# Design review: a nanobody against the antidote protein VapI

The target is the plasmid maintenance system antidote protein VapI from Micrococcales: MPNRNGSTLLDRTVAGEVRAEIARHRDVSVSHIAEALDIRRATLSARLNGHVPFSPSLLSDVAQLLGTSASALTARAEALIANSDRASA

The starting nanobody (VHH) is: QVKLQESGGGLVQPGESLTLSCAVSVRISRFKMYGWYRQAPGKQREMVASIFKSGSSLYLDSVKGRFTVSRDNTKNTVKLQMNSLKPEDTAIYYCNAIETEDGSLVFYWGQGTQVTVSS

The site spans two stretches of VapI. One runs from Arg24 through the loop residues His25, Asp27 and Val28 to a helix bearing His32, Glu35, Ala36 and Leu37, followed by Asp38. The other includes the helical Asp61, Gln64, Leu65 and Leu66 and ends at Gly67.

All structures and binding effects here come from computation, not experiment. Residues are numbered sequentially along each chain, not by an antibody scheme. Each candidate is built on and compared with the reference, the best design so far. Mutations are always in the nanobody.

## 1. S56Y+I98F

Ser56 in CDR2 hydrogen-bonds to target His32 and the Asp27 backbone, while Ile98 in CDR3 rests against target Leu65. With both made aromatic, the candidate scores far below the starting design. The model cannot place it reliably, so its contacts are unknown. One or both rings may be too bulky.

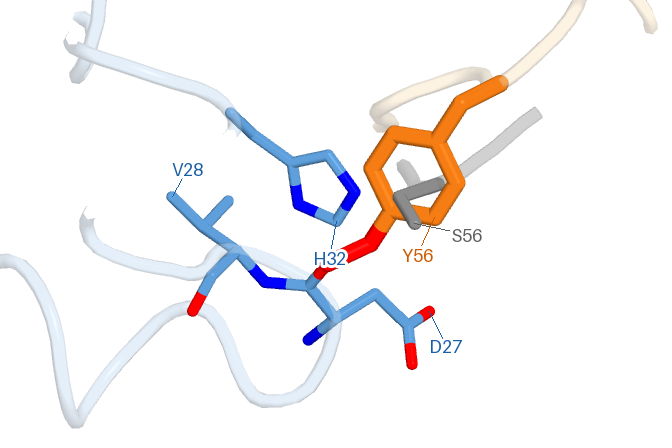
S56Y beside target Asp27, Val28 and His32, with the old side chain in gray, the new one in orange and target residues in blue. These views use one predicted model apiece and draw its polar contacts as dashes; the text counts only contacts that most of the models share.

## 2. F52T+I98L

Phe52 in CDR2 covers target Val28, His32, Ile33 and Ala36, and Ile98 meets target Leu65. The candidate scores about level with the reference and is not kept. The nanobody shifts: Thr52 touches target His32 and hydrogen-bonds to Glu35, Leu98 meets target Ala36, and nanobody Tyr37 bonds to the target's Leu65 backbone. These gains may offset losses that include hydrogen bonds from nanobody Ser54 and Ser56.

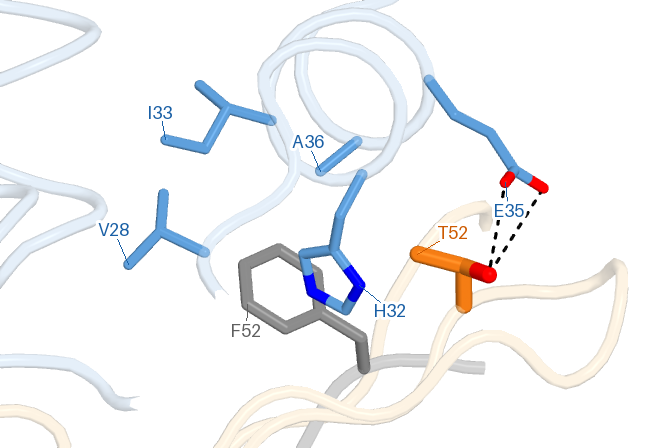
F52T among target Val28, His32, Ile33, Glu35 and Ala36.

## 3. T100K+F107D

In CDR3, Thr100 hydrogen-bonds to the backbone of target Ala36, and Phe107 leans on target Gln64. The result is a better predicted binder and becomes the reference. Lys100 bonds to the target's Leu37 backbone and Asp107 to its Gln64, which nanobody Ile98 now also touches, while nanobody Ser54 loses its bond. Lysine plausibly suits a helix end beside an acidic residue, and aspartate gives the glutamine amide a polar partner. Neither mutation is tested alone.

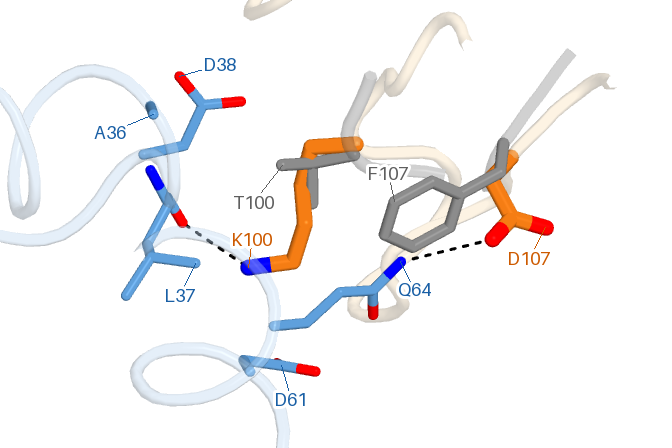
T100K+F107D with target Ala36, Leu37, Asp38, Asp61 and Gln64.

## 4. M33K+L58Q+L105R

Met33 in CDR1 contacts target Leu65, and Leu58 in CDR2 contacts target His25, Val28 and Leu66. Leu105 in CDR3 sits among target Leu37, Asp61, Gln64 and Leu65. By the model, this candidate is far less likely to bind than the reference. No dependable complex emerges. Placing two positive charges against the target's leucines is a likely cost, since charged groups resist losing their water.

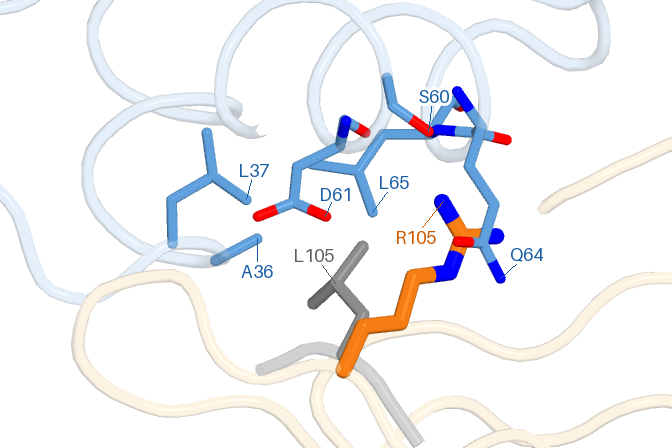
L105R laid onto the earlier design's pose, near target Leu37, Asp61, Gln64 and Leu65.

## 5. S56A+L58Q

Ser56 hydrogen-bonds to target His32 and the Asp27 backbone, and Leu58 lies against target His25, Val28 and Leu66. This pair scores above the reference and is carried forward. Ala56 still touches both of serine's partners, and nanobody Ser54 regains its bond to target His32. Gln58 stays against target His25 and Val28, trading the Leu66 contact for a hydrogen bond to the Leu65 backbone. Glutamine may help by combining packing with a polar tip. Its presence here also suggests that the charged mutations caused the trouble in candidate 4.

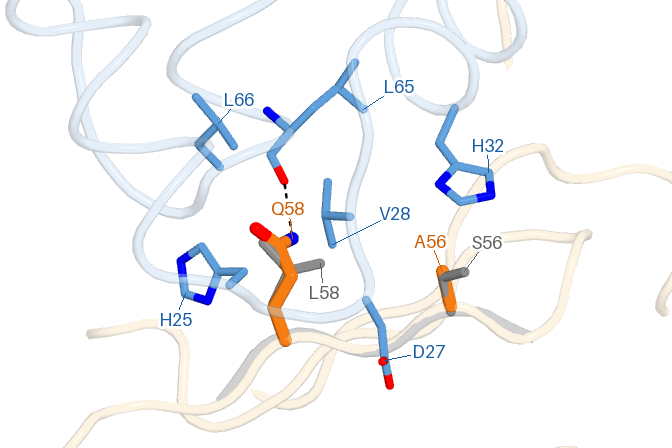
S56A+L58Q with target His25, Asp27, Val28, His32, Leu65 and Leu66.

## 6. S54G+S57T+E101L

In CDR2, Ser54 bonds to target His32, and Ser57 only grazes target Asp27 and Val28. Glu101 in CDR3 has no lasting contact. Predicted binding is essentially unchanged, and the reference stays. Thr57 gains a hydrogen bond to target Asp27, Gly54 and Leu101 have no steady partners, and nanobody Phe52 loses target Ile33. The gain and losses may cancel.

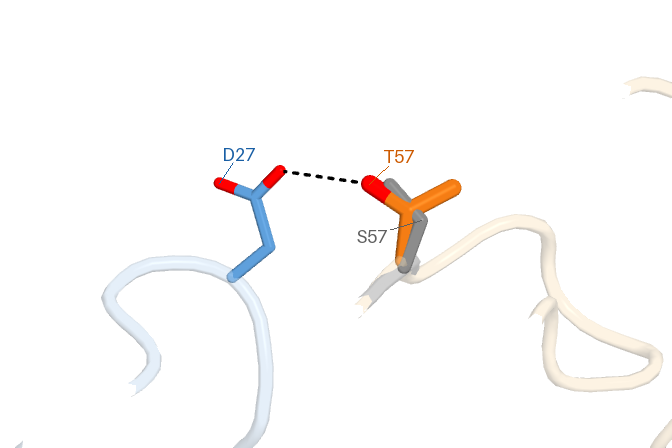
S57T next to target Asp27.

## 7. L105P+D107G

Leu105 nestles among target Leu37, Asp61, Gln64 and Leu65, and Asp107 bonds to that same glutamine. The candidate is a far poorer predicted binder than the reference, and its placement is uncertain. Both contacting side chains are gone, and a rigid proline near a flexible glycine may also reshape CDR3.

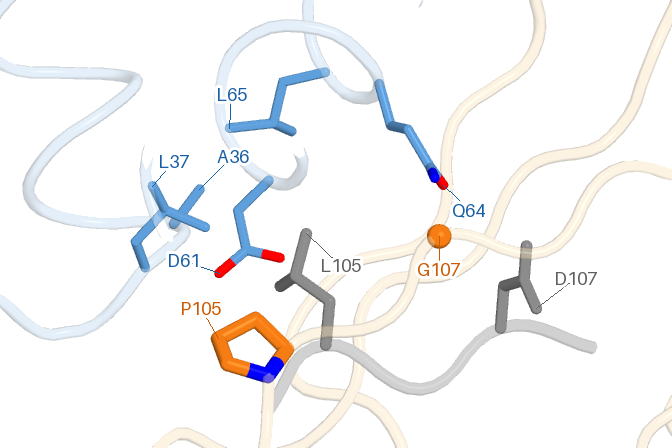
L105P+D107G with target Ala36, Leu37, Asp61, Gln64 and Leu65.

## 8. S54N+K100S

Ser54 bonds to target His32, while Lys100 bonds to the target's Leu37 backbone and touches its Asp38. This candidate scores far below the reference. The model gives no trustworthy arrangement to inspect. Serine lacks lysine's reach and charge, which could matter near the target's Asp38, but the larger Asn54 may share the blame.

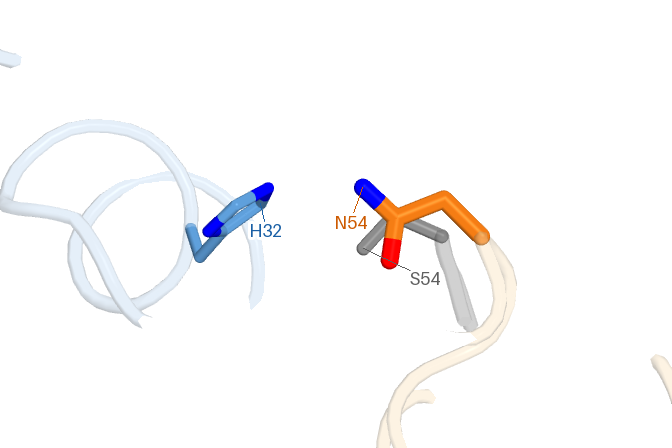
S54N laid onto the earlier design's pose, beside target His32.

## 9. M33L+Y34V+S57T

Met33 touches target Leu65, its CDR1 neighbor Tyr34 has no steady contact, and Ser57 skims target Asp27 and Val28. The model finds this candidate more likely to bind, and it becomes the reference. Leu33 keeps target Leu65, Val34 stays off the interface, and Thr57 hydrogen-bonds to target Asp27. Nanobody Phe52 loses target His32 and Ile33. The same Thr57 bond brings no net gain in candidate 6, so the CDR1 mutations may contribute, perhaps through loop shape. The contacts do not settle this.

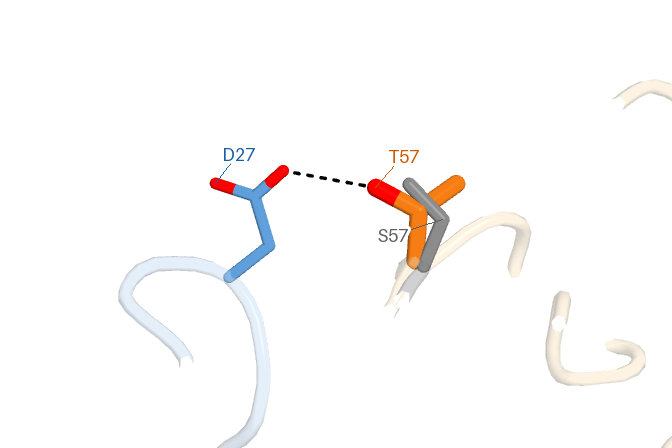
S57T and the neighboring target residue Asp27.

## 10. F52W+S54G

Phe52 now rests on target Val28, Ala36 and Leu65, and Ser54 only brushes target His32. The pair scores below the reference. Trp52 keeps those hydrophobic partners and adds target His32 and Ile33, and nanobody Lys32 gains a salt bridge to target Glu35. However, Gly54 has no stable contact, nanobody Met47 loses target Leu66, and Thr57 loses its bond. The larger ring may gain contact at the expense of the surrounding fit.

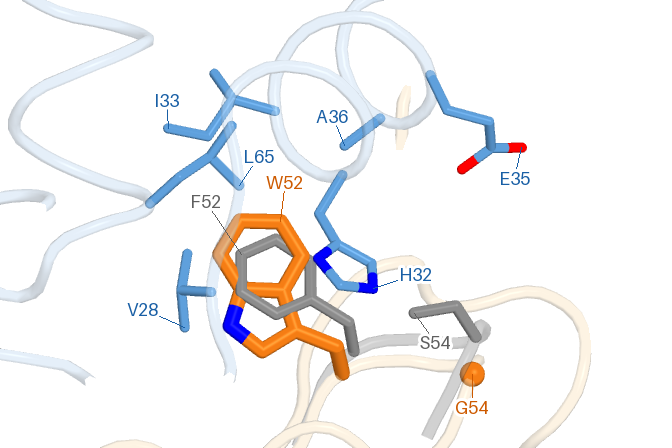
F52W+S54G with target Val28, His32, Ile33, Glu35, Ala36 and Leu65.

## 11. A56M+Q58N+D107E

Ala56 touches target His32, Gln58 reaches past target His25 and Val28 to the Leu65 backbone, and Asp107 bonds to target Gln64. A far poorer predicted binder than the reference results. Met56 touches target Asp27 and His32, Glu107 keeps the bond to target Gln64, and Asn58 bonds to target His25 instead of Leu65. The nanobody also loses its Thr57 bond and the salt bridge from its Asp61 to target Arg24. Asparagine may be too short to link the site's two stretches, and methionine may crowd CDR2.

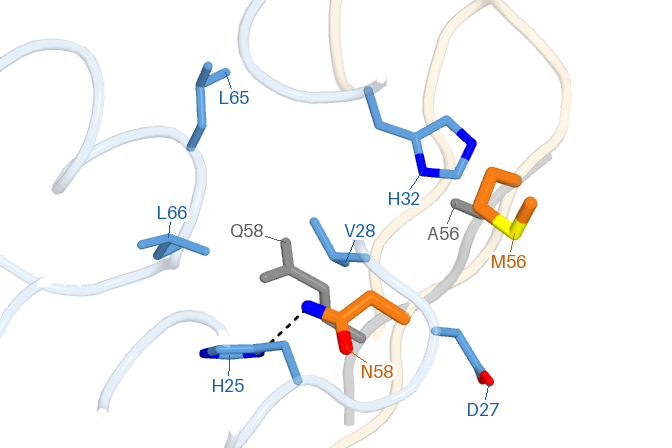
A56M+Q58N with target His25, Asp27, Val28, His32, Leu65 and Leu66.

## 12. F52L+T57V

Phe52 contacts target Val28, Ala36 and Leu65, and Thr57 bonds to target Asp27. Binding is far less likely than for the reference, by the model. Leu52 reaches only target Val28, and Val57 has no hydroxyl to bond with, though nanobody Gln58 gains a bond to target His25. Lost packing at position 52, with no polar contact there to replace it, is a plausible cause.

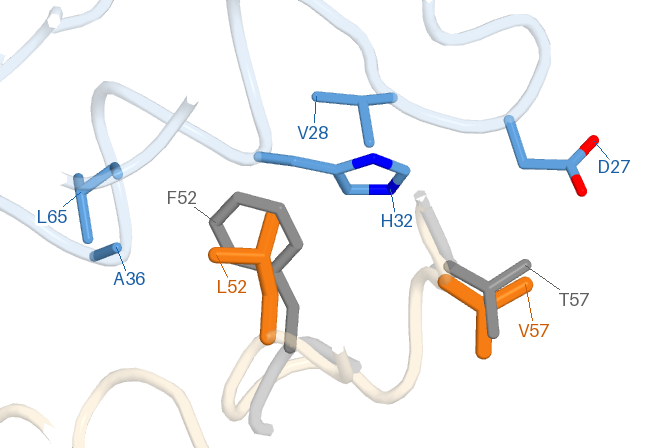
F52L+T57V with target Asp27, Val28, His32, Ala36 and Leu65.

## 13. Y59W+L105I

Tyr59 in CDR2 has only marginal contact with target His25, whereas Leu105 touches target Leu37, Asp61, Gln64 and Leu65. The candidate is a poorer predicted binder than the reference. Trp59 remains peripheral, and Ile105 retains only target Leu37 and Asp61. Nanobody Met47 loses target Leu66, and the Thr57 bond disappears. Isoleucine branches closer to the backbone and may fit this spot less well, although Trp59 could contribute.

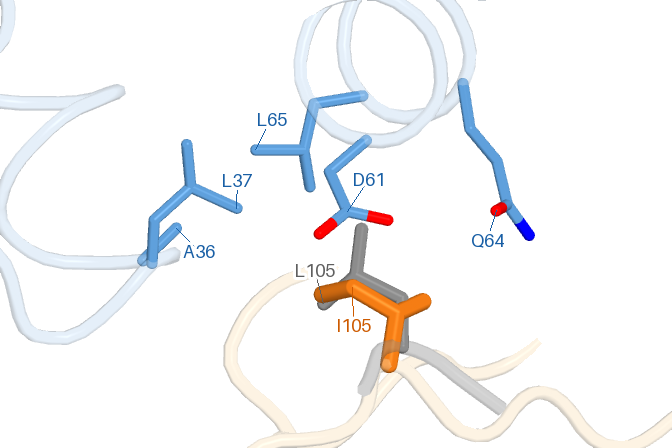
L105I among target Ala36, Leu37, Asp61, Gln64 and Leu65.

## 14. T57L+L105F

Thr57 bonds to target Asp27, and Leu105 lies between target Leu37, Asp61, Gln64 and Leu65. The candidate scores on a par with the reference, which is retained. Leu57 only skims the target loop, while Phe105 keeps all of leucine's partners except target Gln64. Unless opposing effects cancel, the Thr57 bond is dispensable, and position 105 accepts a larger hydrophobic group that still reaches target Leu65.

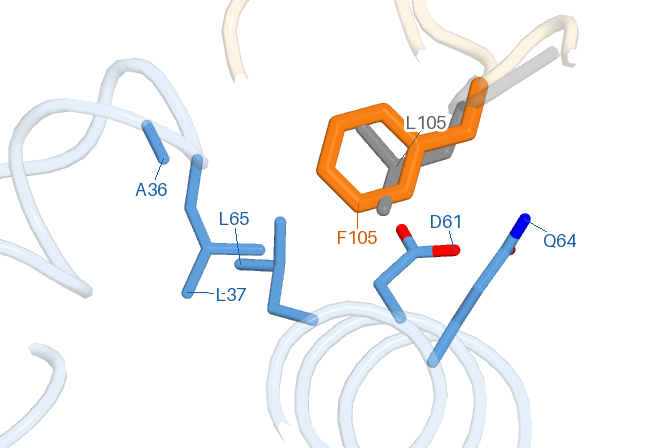
L105F among target Ala36, Leu37, Asp61, Gln64 and Leu65.

## 15. K32Y+Q58Y

Lys32 in CDR1 touches target Ala36 and forms a salt bridge with target Asp38. Gln58 contacts target His25 and Val28 and bonds to the Leu65 backbone. With two tyrosines, the candidate is far less likely to bind than the reference, by the model. Its position on VapI is unresolved. Tyrosine cannot supply the salt bridge, and its ring may not fit where glutamine lies.

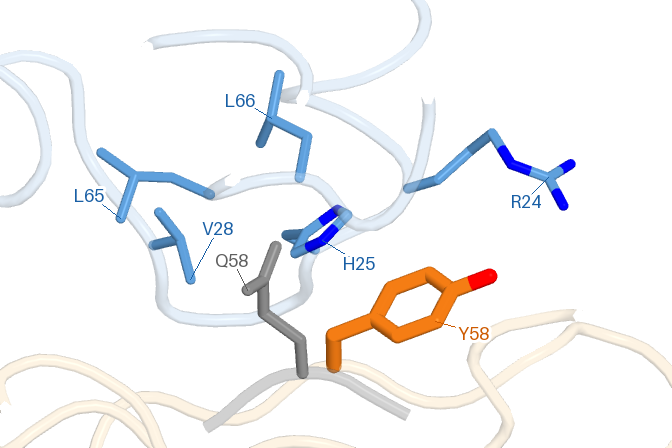
Q58Y with target Arg24, His25, Val28, Leu65 and Leu66.

## 16. F52W+I98V

Phe52 sits on target Val28, Ala36 and Leu65, and Ile98 on target Gln64. This combination scores far below the reference. Trp52 again adds target His32 and Ile33, but Val98 hardly reaches target Gln64 or Leu65. Nanobody Met47, Ala56 and Thr57 lose their links to target Leu66, His32 and Asp27, respectively. The drop exceeds that of candidate 10, which also has Trp52, suggesting a cost to shortening Ile98.

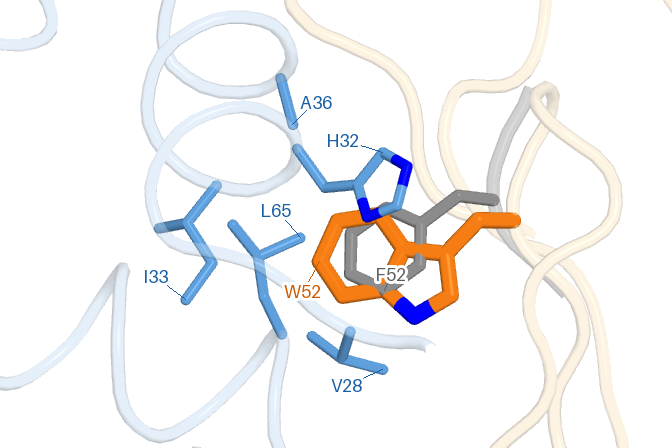
F52W among target Val28, His32, Ile33, Ala36 and Leu65.

## 17. I98V+L105F

Ile98 and Leu105 both touch target Gln64, and Leu105 also meets target Leu37, Asp61 and Leu65. The candidate is a much poorer predicted binder than the reference. Phe105 exchanges target Gln64 for Ala36, and Val98 only grazes that glutamine. Since candidate 14 tolerates Phe105, Val98 is again the likelier liability, perhaps because it leaves a gap against the target helix.

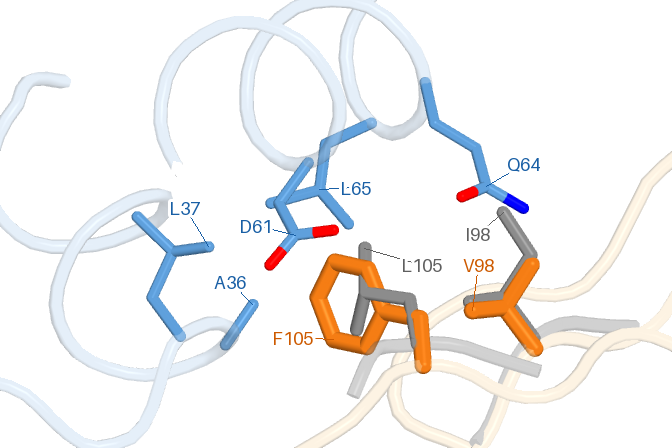
I98V+L105F with target Ala36, Leu37, Asp61, Gln64 and Leu65.

## 18. S54E+Y59V+K100T

Ser54 and Tyr59 lightly touch target His32 and His25, respectively, and Lys100 bonds to the target's Leu37 backbone. The trio scores far below the reference and yields no reliable complex. Glu54 may be repelled by target Glu35 just as a positive charge is lost near target Asp38. The starting design has a defined interface with Thr100, so that reversion is probably not the whole explanation.

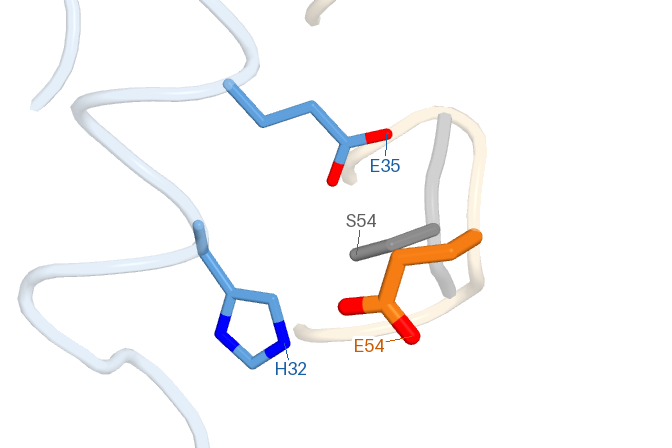
S54E laid onto the earlier design's pose, near target His32 and Glu35.

## 19. K32M+L33S

Lys32 touches target Ala36 and pairs with target Asp38, while Leu33 rests against target Leu65. The model rates this candidate far less likely to bind than the reference. Met32 keeps target Ala36 without the salt bridge, and Ser33 scarcely reaches target Leu65. Nanobody Phe52 swaps target Ala36 for His32, and the Thr57 bond is lost. The missing charge, the thinner hydrophobic cover or both could be responsible.

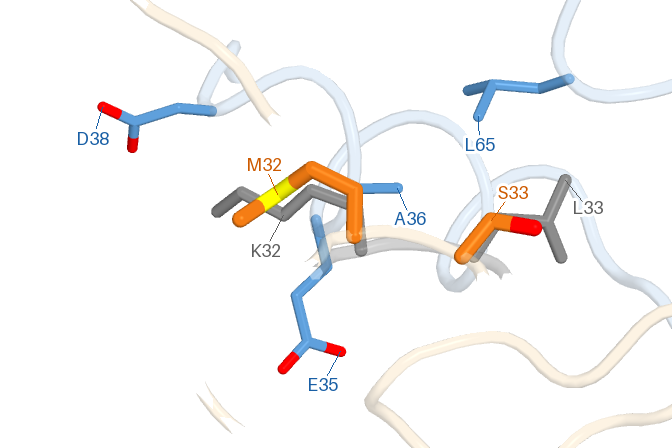
K32M+L33S with target Glu35, Ala36, Asp38 and Leu65.

## The resulting design

Candidate 9 is the best overall and a far better predicted binder than the start, with a confidently modelled interface. It carries M33L+Y34V+S56A+S57T+L58Q+T100K+F107D, accumulated through candidates 3, 5 and 9.

Its sequence is: QVKLQESGGGLVQPGESLTLSCAVSVRISRFKLVGWYRQAPGKQREMVASIFKSGATQYLDSVKGRFTVSRDNTKNTVKLQMNSLKPEDTAIYYCNAIEKEDGSLVDYWGQGTQVTVSS

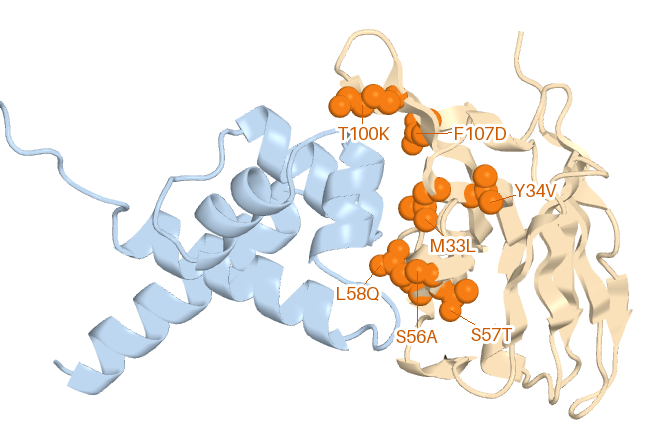
The whole final complex, with VapI in pale blue, the nanobody in pale orange and the side chains that differ from the start as orange spheres.

## What VapI wants from a binder

The predictions favor a closely fitted hydrophobic center over target Val28, Ala36, Leu37 and Leu65, supplied by nanobody Leu33, Phe52 and Leu105, with Ile98 against target Gln64. Shape appears to matter more than bulk. Phenylalanine is tolerated at 105, and threonine at 52 is tolerated alongside Leu98 in a shifted pose of the starting design.

Around that center, they favor polar side chains with the reach to meet their partners: nanobody Gln58 to the target's Leu65 backbone, Lys100 to its Leu37 backbone, Lys32 to its Asp38 and Asp107 to its Gln64. A small residue suits nanobody position 56, while the Thr57 bond appears optional. In the framework, Asp61 and Lys64 engage target Arg24, and Met47 covers target Leu66 and Gly67, though no candidate tests these positions.

The predictions disfavor candidates that put positive charge at nanobody positions 33 and 105, proline or isoleucine at 105, valine at 98, leucine or tryptophan at 52, or bulk at 56. They also disfavor those that replace Gln58, Lys32 or Lys100. Because every candidate combines mutations, each single-position preference is an inference, strongest where it recurs with different partners.